The target is the MSMEG_0570 family nitrogen starvation response protein from Burkholderiales.

Target sequence: MPVTHFRVRWPDGEEADCYSPSSVVTGFFTPGEAYALADFVARSREALGLASERVRAKYGYACSAAMDQLAQIEDRAGRFGDVPEAAVTVIGFR

Starting minibinder: HESEEERRERRERRQAEEDGRLIRRLMGNEEALIPFLGMLMDTMEADRIVRILKSAGLSPENIRKVFFLMRSHLARENPALYEEVRRLFYAQ

Backbone model:
């Protein structure tokens, strides 16, 4: 299950690379598409949770790096709670 | 005034401390420890693995045991990663 990064642009224009331990994340986003902030977080939670479950199935442990990435996403998203119509663009995968 | 890089570093440090405590608790249980080390090697880069091992606070005897388990059970599929982890761990 190859490590995959998804590059995003946050509502303030800053770009970040988000880590996933698995390519399952590619099924949750379309490159170039903007997502409402809450939708982006919900998709990220589902994708990283699924990726972590695949690691758990193989090793018996949840992937701590995936949970750390989800926490980073949730924390950063929280800073845009008062931005009307905040959106996150998923630029692509690598 | 904490930058995004500083926030990321703080979270990674906290996660490394949690994983390090787990390694320390598993030292007496190779059946559980080996797959956990395998998960780290399969999902993380060398510098993150080293941070976890340092955070575990293992005795010199116990860190040698961890590296032995990594080498004998896990390193064949990624020997470059094993060597880099070992190198970085002892460089500090």
């Amino acid at each position: 299950m190859p490590v995959t990064h998804f590059r995003v642009r946050w509502p303030d224009g800053e770009e970040a690379d988000c880590y996933s331990p698995s390519s399952v994340v590619t099924g949750f986003f379309t490159p170039g598409e903007a997502y409402a902030l809450a939708d982006f977080v919900a998709r990220s939670r589902e994708a990283l949770g699924l990726a972590s479950e695949r690691v758990r199935a193989k090793y018996g442990y949840a992937c701590s790096a995936a949970m750390d990435q989800l926490a980073q996403i949730e924390d950063r998203a929280g800073r845009f709670g008062d931005v009307p119509e905040a959106a996150v663009t998923v630029i692509g995968f690598r | 005034h904490e930058s995004e890089e500083e926030r990321r570093e703080r979270r990674e440090r906290r996660q490394a401390e949690e994983d390090g405590r787990l390694i320390r608790r598993l030292m007496g249980n190779e059946e559980a420890l080996i797959p956990f080390l395998g998960m780290l090697m399969d999902t993380m880069e060398a510098d993150r693995i080293v941070r976890i091992l340092k955070s575990a606070g293992l005795s010199p005897e116990n860190i040698r045991k961890v590296f032995f388990l990594m080498r004998s059970h896990l390193a064949r599929e990624n020997p470059a990663l094993y060597e880099e982890v070992r190198r970085l761990f002892y460089a500090q």

Every structure and binding outcome here is a computed prediction, and none has been measured.

## Trial 1

Any binding penalty from the binder change R48M? Yes, a large one is predicted. R48, in the binder's third helix, rests against target A65 and forms a salt bridge with target D68. Methionine has no charge to offer, which may be why the variant finds no reliable pose. The starting design remains the baseline.

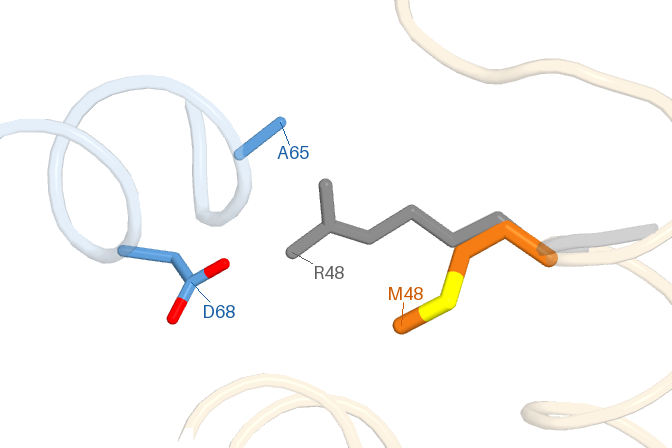
R48M overlaid on the earlier pose near target A65 and D68, with the old side chain gray, the new one orange and target residues blue. In every panel, a dashed line is a polar contact in that particular model; a bond that most other predictions lack is treated as absent in the text.

## Trial 2

After Q15L/M39I/D42V, does the binder bind more or less avidly? Much less avidly, the prediction suggests. Q15 in the first helix touches target S64. In the second helix, M39 lies against target V55 and Y59, while D42 pairs with target K58 and hydrogen-bonds to Y59. Valine can make neither bond, but with no dependable pose, blame cannot be assigned.

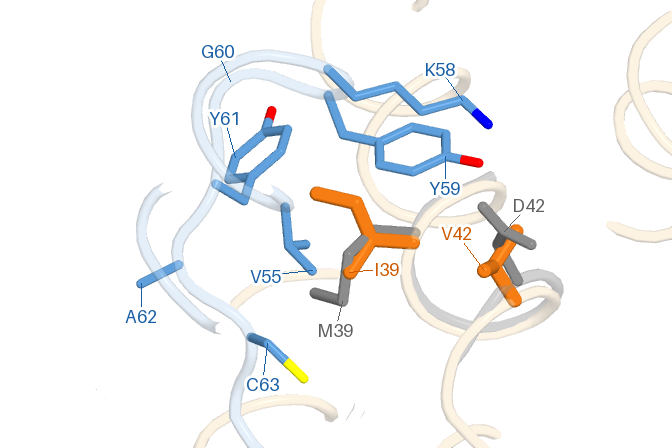
M39I and D42V overlaid on the earlier pose near target V55, K58 and Y59.

## Trial 3

Does E12Q/A32K/G38A reduce affinity for the target? No, predicted affinity rises sharply, and this becomes the baseline. E12 puts a negative charge near target D68, whereas neutral Q12 hydrogen-bonds to it. Binder R11 also moves its salt bridge from target D75 to D68. A38 meets target Y59, which glycine only grazed, and K32 keeps the backbone hydrogen bond to target Y61.

Relieved repulsion and a snugger fit could both contribute, though neither is isolated. The gain comes despite binder D42 losing target K58 and binder P35 loosening from Y61.

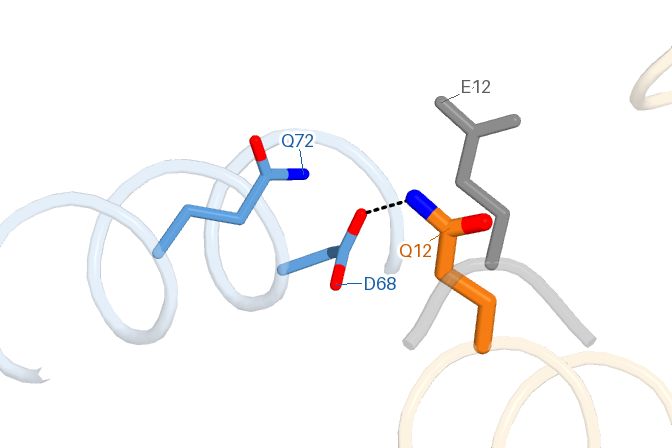
E12Q beside target D68 and Q72.

## Trial 4

Any binding penalty from M39F? Yes, a heavy one in the model, and no trustworthy pose emerges. M39 nestles among target V55, Y59 and C63. A flexible methionine probably fits this spot in a way that a broad, rigid ring cannot.

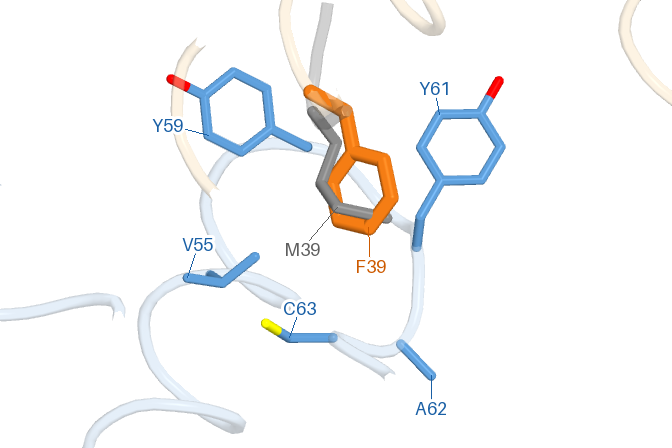
M39F near target V55, Y59 and C63.

## Trial 5

After P35M/F36W/A38K, is binding more or less avid? Far less avid, by prediction. W36 only brushes target Y61, where F36 sat firmly. K38 gives up alanine's contact with target Y59, and M35 loses proline's faint touch on both tyrosines. Farther away, binder E4 loses target R76. The larger side chains may together unseat the second helix.

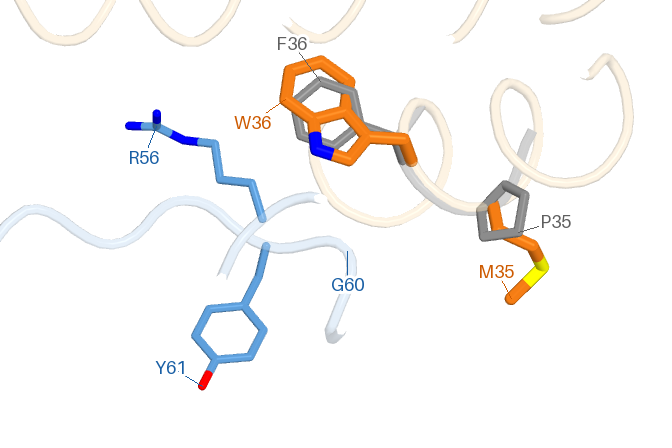
F36W and P35M near target R56, G60 and Y61, with the old binder overlaid on the new pose.

## Trial 6

Does R8Q/F36H/R48T reduce affinity? Yes, computed affinity falls steeply. The baseline sets R8 against target Q72, F36 against target Y61, and R48 against target A65 and D68. Histidine is more polar than phenylalanine, and short, neutral threonine cannot keep the D68 salt bridge. No convincing pose remains to separate these effects.

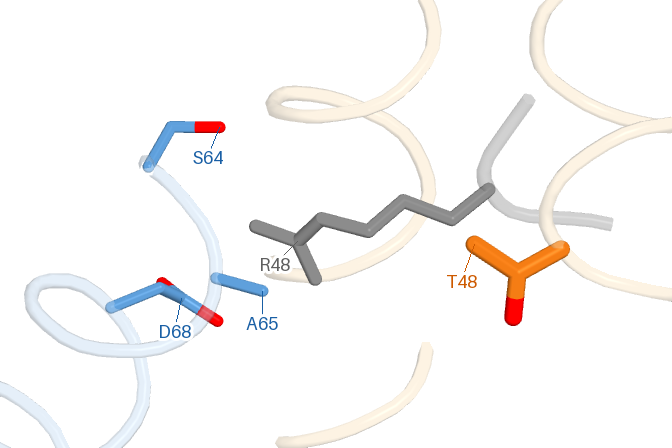
R48T near target S64, A65 and D68.

## Trial 7

Any binding penalty from R11L/F36M/R48L? Yes, the predicted penalty is large. R11 bridges to target D68 and lies along A71 and Q72, but L11 scarcely reaches D68. L48 makes no lasting contact, while M36 still meets target Y61. Losing both positive partners of D68 is a plausible cause.

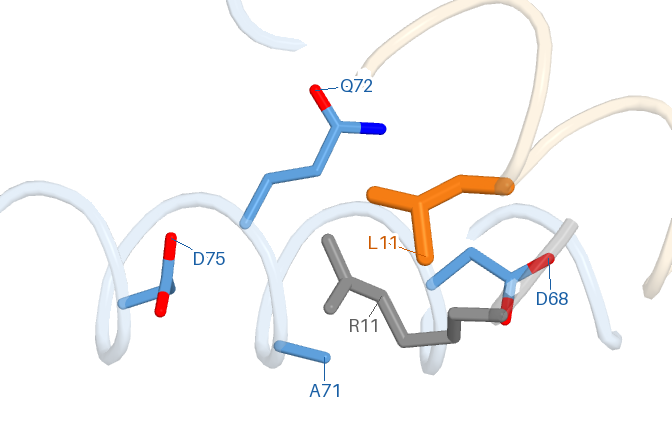
R11L near target D68, A71, Q72 and D75.

## Trial 8

After K32L/E45N/R48I, does the binder hold on more or less avidly? Much less avidly, it is predicted, with no credible pose. K32 bonds to target Y61 through its backbone, which leucine could also do, and the loop residue E45 only skims target H5. Removing R48's salt bridge to target D68 is the likeliest suspect.

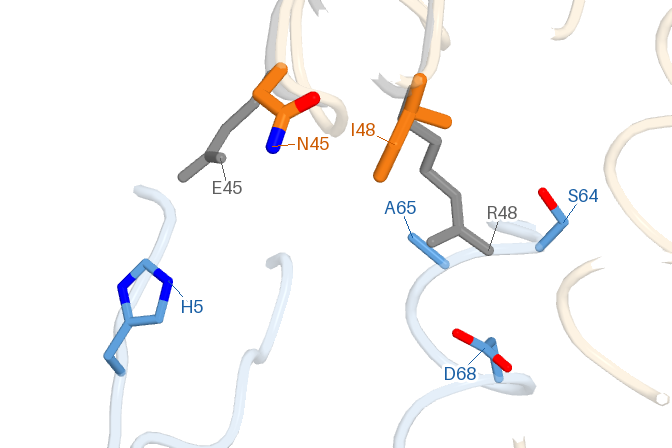
R48I and E45N overlaid on the earlier pose near target H5, A65 and D68.

## Trial 9

Does K32Q/R48M/Y82F reduce affinity? Yes, modelled affinity drops a long way. Q32 preserves the backbone bond to target Y61, and position 82 in the fifth helix has no stable target contact with either ring. M48 lets go of target A65 and D68, the clearest loss and consistent with trial 1.

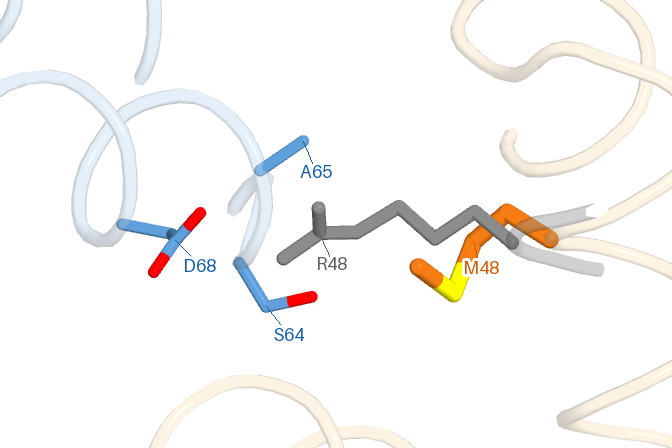
R48M near target S64, A65 and D68.

## Trial 10

Any binding penalty from F36V? Yes, a severe one is computed. Valine still touches target Y61, but binder L26 loses its contact with that tyrosine and binder K32 loses its backbone bond to it. The phenyl ring seems to help organize the whole cluster around Y61.

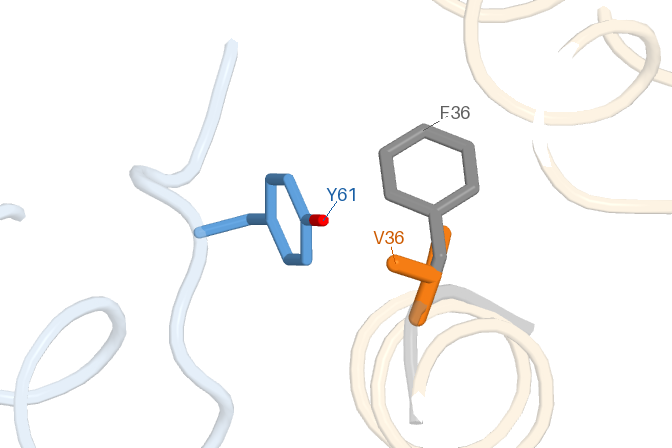
F36V beside target Y61.

## Trial 11

After L74A, is binding more or less avid? More avid, according to the prediction, so A74 joins the baseline. Neither side chain at this fourth-helix position makes steady contact with the target. Binder P35 regains target Y61, while binder R11 slips off target Q72. The binder's helices may settle differently, but the contacts do not explain the gain.

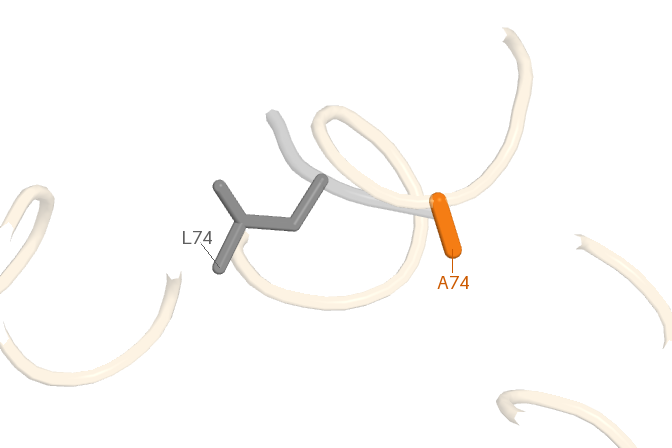
L74A, with no target residue close enough to draw.

## Trial 12

Does R48I reduce affinity? Yes, predicted affinity decreases. Isoleucine keeps neither the contact with target A65 nor the salt bridge to D68. Binder Q15 also loses D68, and binder T43 loses target V55. This single change supports the inference that position 48 needs arginine's reach and charge.

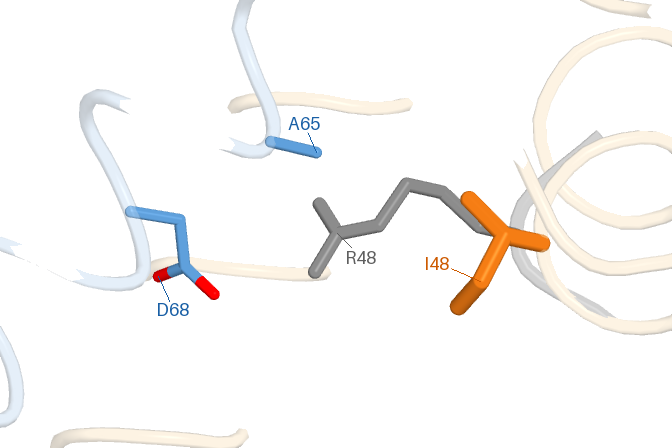
R48I near target A65 and D68.

## Trial 13

Any binding penalty from R7L? Yes, the model gives a large one. R7, in the first helix, lies against target D75 and forms a salt bridge with it, while leucine makes no persistent contact. Binder R11 picks up a bridge to D75, apparently without making up for the loss.

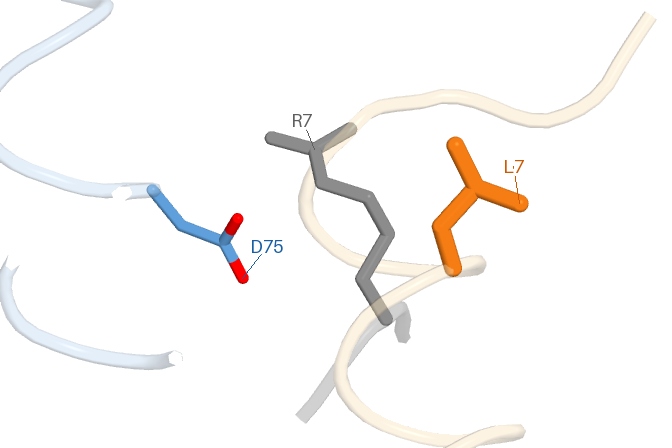
R7L near target D75.

## Trial 14

After E4V, does the binder bind more or less avidly? Less avidly, the computation suggests. E4, near the start of the first helix, forms salt bridges with target R76 and R79. Valine merely leans on R79. This positive patch appears to prefer an acidic partner, even with target D75 nearby.

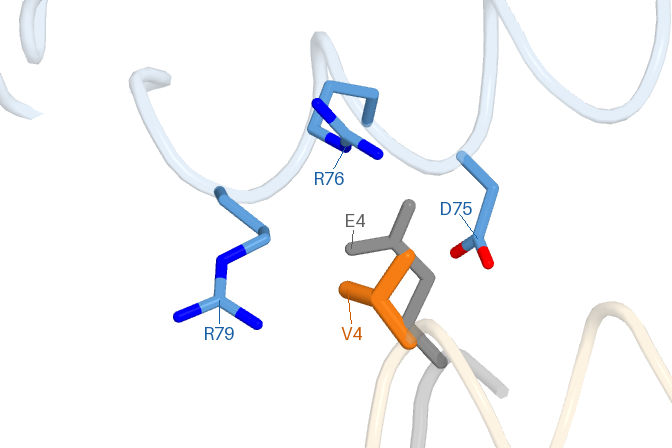
E4V near target D75, R76 and R79.

## Trial 15

Does Q15Y reduce affinity? No, predicted affinity increases, and Y15 enters the baseline. Q15 touches only target D68, whereas tyrosine spreads across target S64, M67 and D68. Binder R11 recovers target Q72, and binder Q12 sits less closely against D68 but keeps its hydrogen bond. The ring probably helps by covering more of the target's helix.

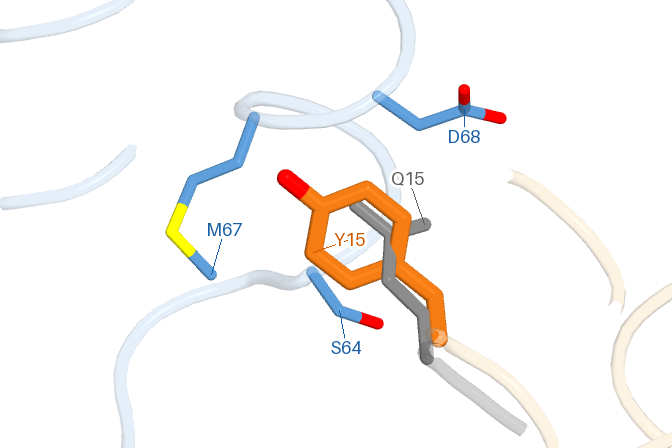
Q15Y against target S64, M67 and D68.

## Trial 16

Any binding penalty from P35A/E45H/R48M? Yes, a penalty is predicted. A35 only grazes target Y59 and Y61, where proline sat against Y61. H45 stays as marginal to target H5 as glutamate was. M48 again loses target A65 and D68, and binder M44 leaves A65 too. New contacts from binder Q12 to D68 and binder M39 to target C63 seem insufficient to compensate.

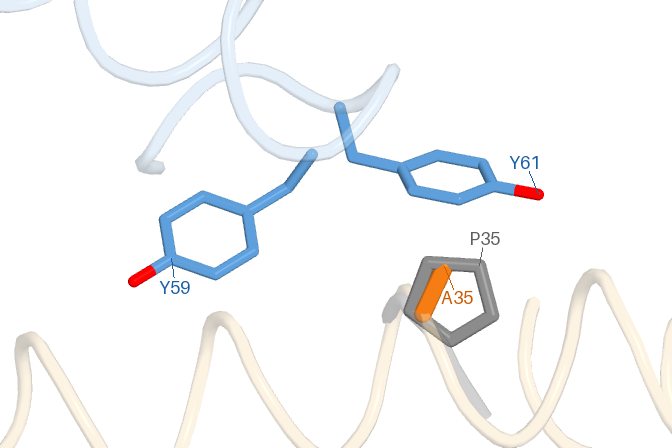
P35A near target Y59 and Y61.

## Trial 17

After R8V/R11L/R48F, is binding more or less avid? Far less avid in the model. V8 keeps its contact with target Q72 and F48 lies against target A65 and D68, but L11 hardly reaches D68 or A71. D68 loses its salt bridges and its hydrogen bond from binder Q12, and binder Y15 leaves target S64. Nonpolar contact seems a poor substitute for pairing with this aspartate.

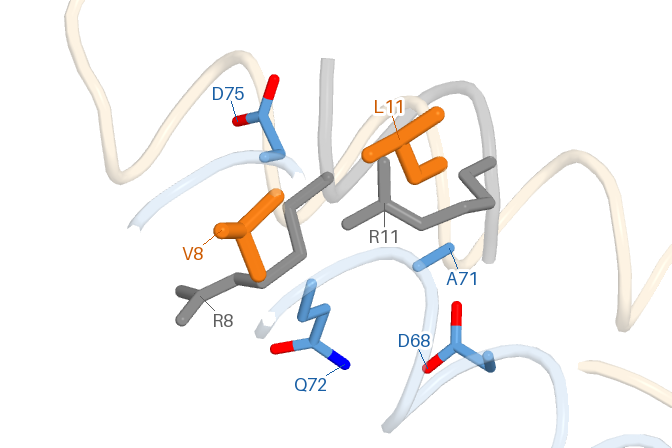
R11L and R8V near target D68, A71, Q72 and D75.

## Trial 18

Does R7K/D19N/L26I reduce affinity? Yes, predicted affinity falls greatly. These first-helix changes look conservative, yet each loosens a contact. K7 loses the salt bridge to target D75, N19 loses the hydrogen bond to target S64, and I26 draws back from target Y61. Binder Y15 also loses target M67. Exact shape may matter as much as chemical class, though no single change can be blamed.

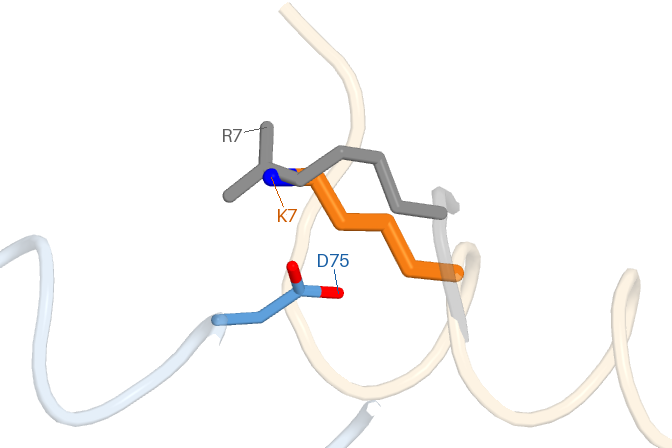
R7K near target D75.

## What the target wants

The best design is the baseline from trial 15, carrying E12Q/Q15Y/A32K/G38A/L74A. It is predicted to bind far better than the start, with a confidently modelled interface.

Final sequence: HESEEERRERRQRRYAEEDGRLIRRLMGNEEKLIPFLAMLMDTMEADRIVRILKSAGLSPENIRKVFFLMRSHAARENPALYEEVRRLFYAQ

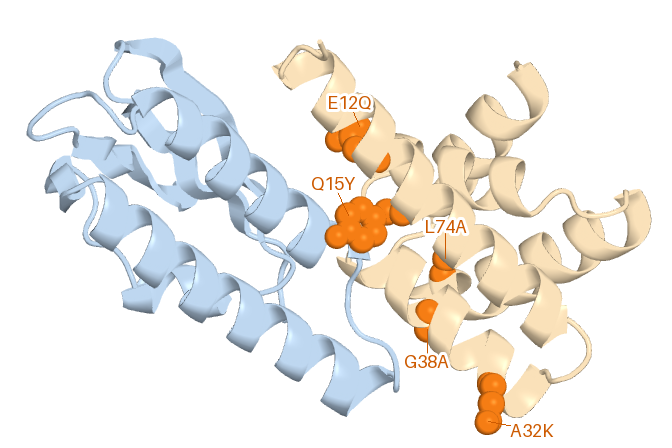
The final complex, with the target pale blue, the binder pale orange and the side chains that differ from the start as orange spheres.

Along the target's charged helix, the predictions favor complementary partners: binder E4 for target R76 and R79, binder R7 for target D75, and binder R11 and R48 for target D68. Beside D68, they favor neutral Q12 over an acid, although that change was tried only in a group. Binder Y15 supplies a ring over target S64, M67 and D68, and binder D19 hydrogen-bonds to S64.

Around the target's tyrosines, they favor a close, mostly nonpolar fit. Binder F36, L22, L26 and P35 surround target Y61, with a backbone bond from K32. Small A38, flexible M39 and hydrogen-bonding D42 on the binder meet target Y59, and binder T43 makes a backbone bond with target Y19. Away from the interface, alanine is preferred to leucine at binder position 74, for unclear reasons.

The predictions argue against trading the binder's salt bridges for hydrophobic side chains, putting a phenyl ring at position 39, or shrinking F36 to valine. Every variant that replaces R48 fares worse than its baseline.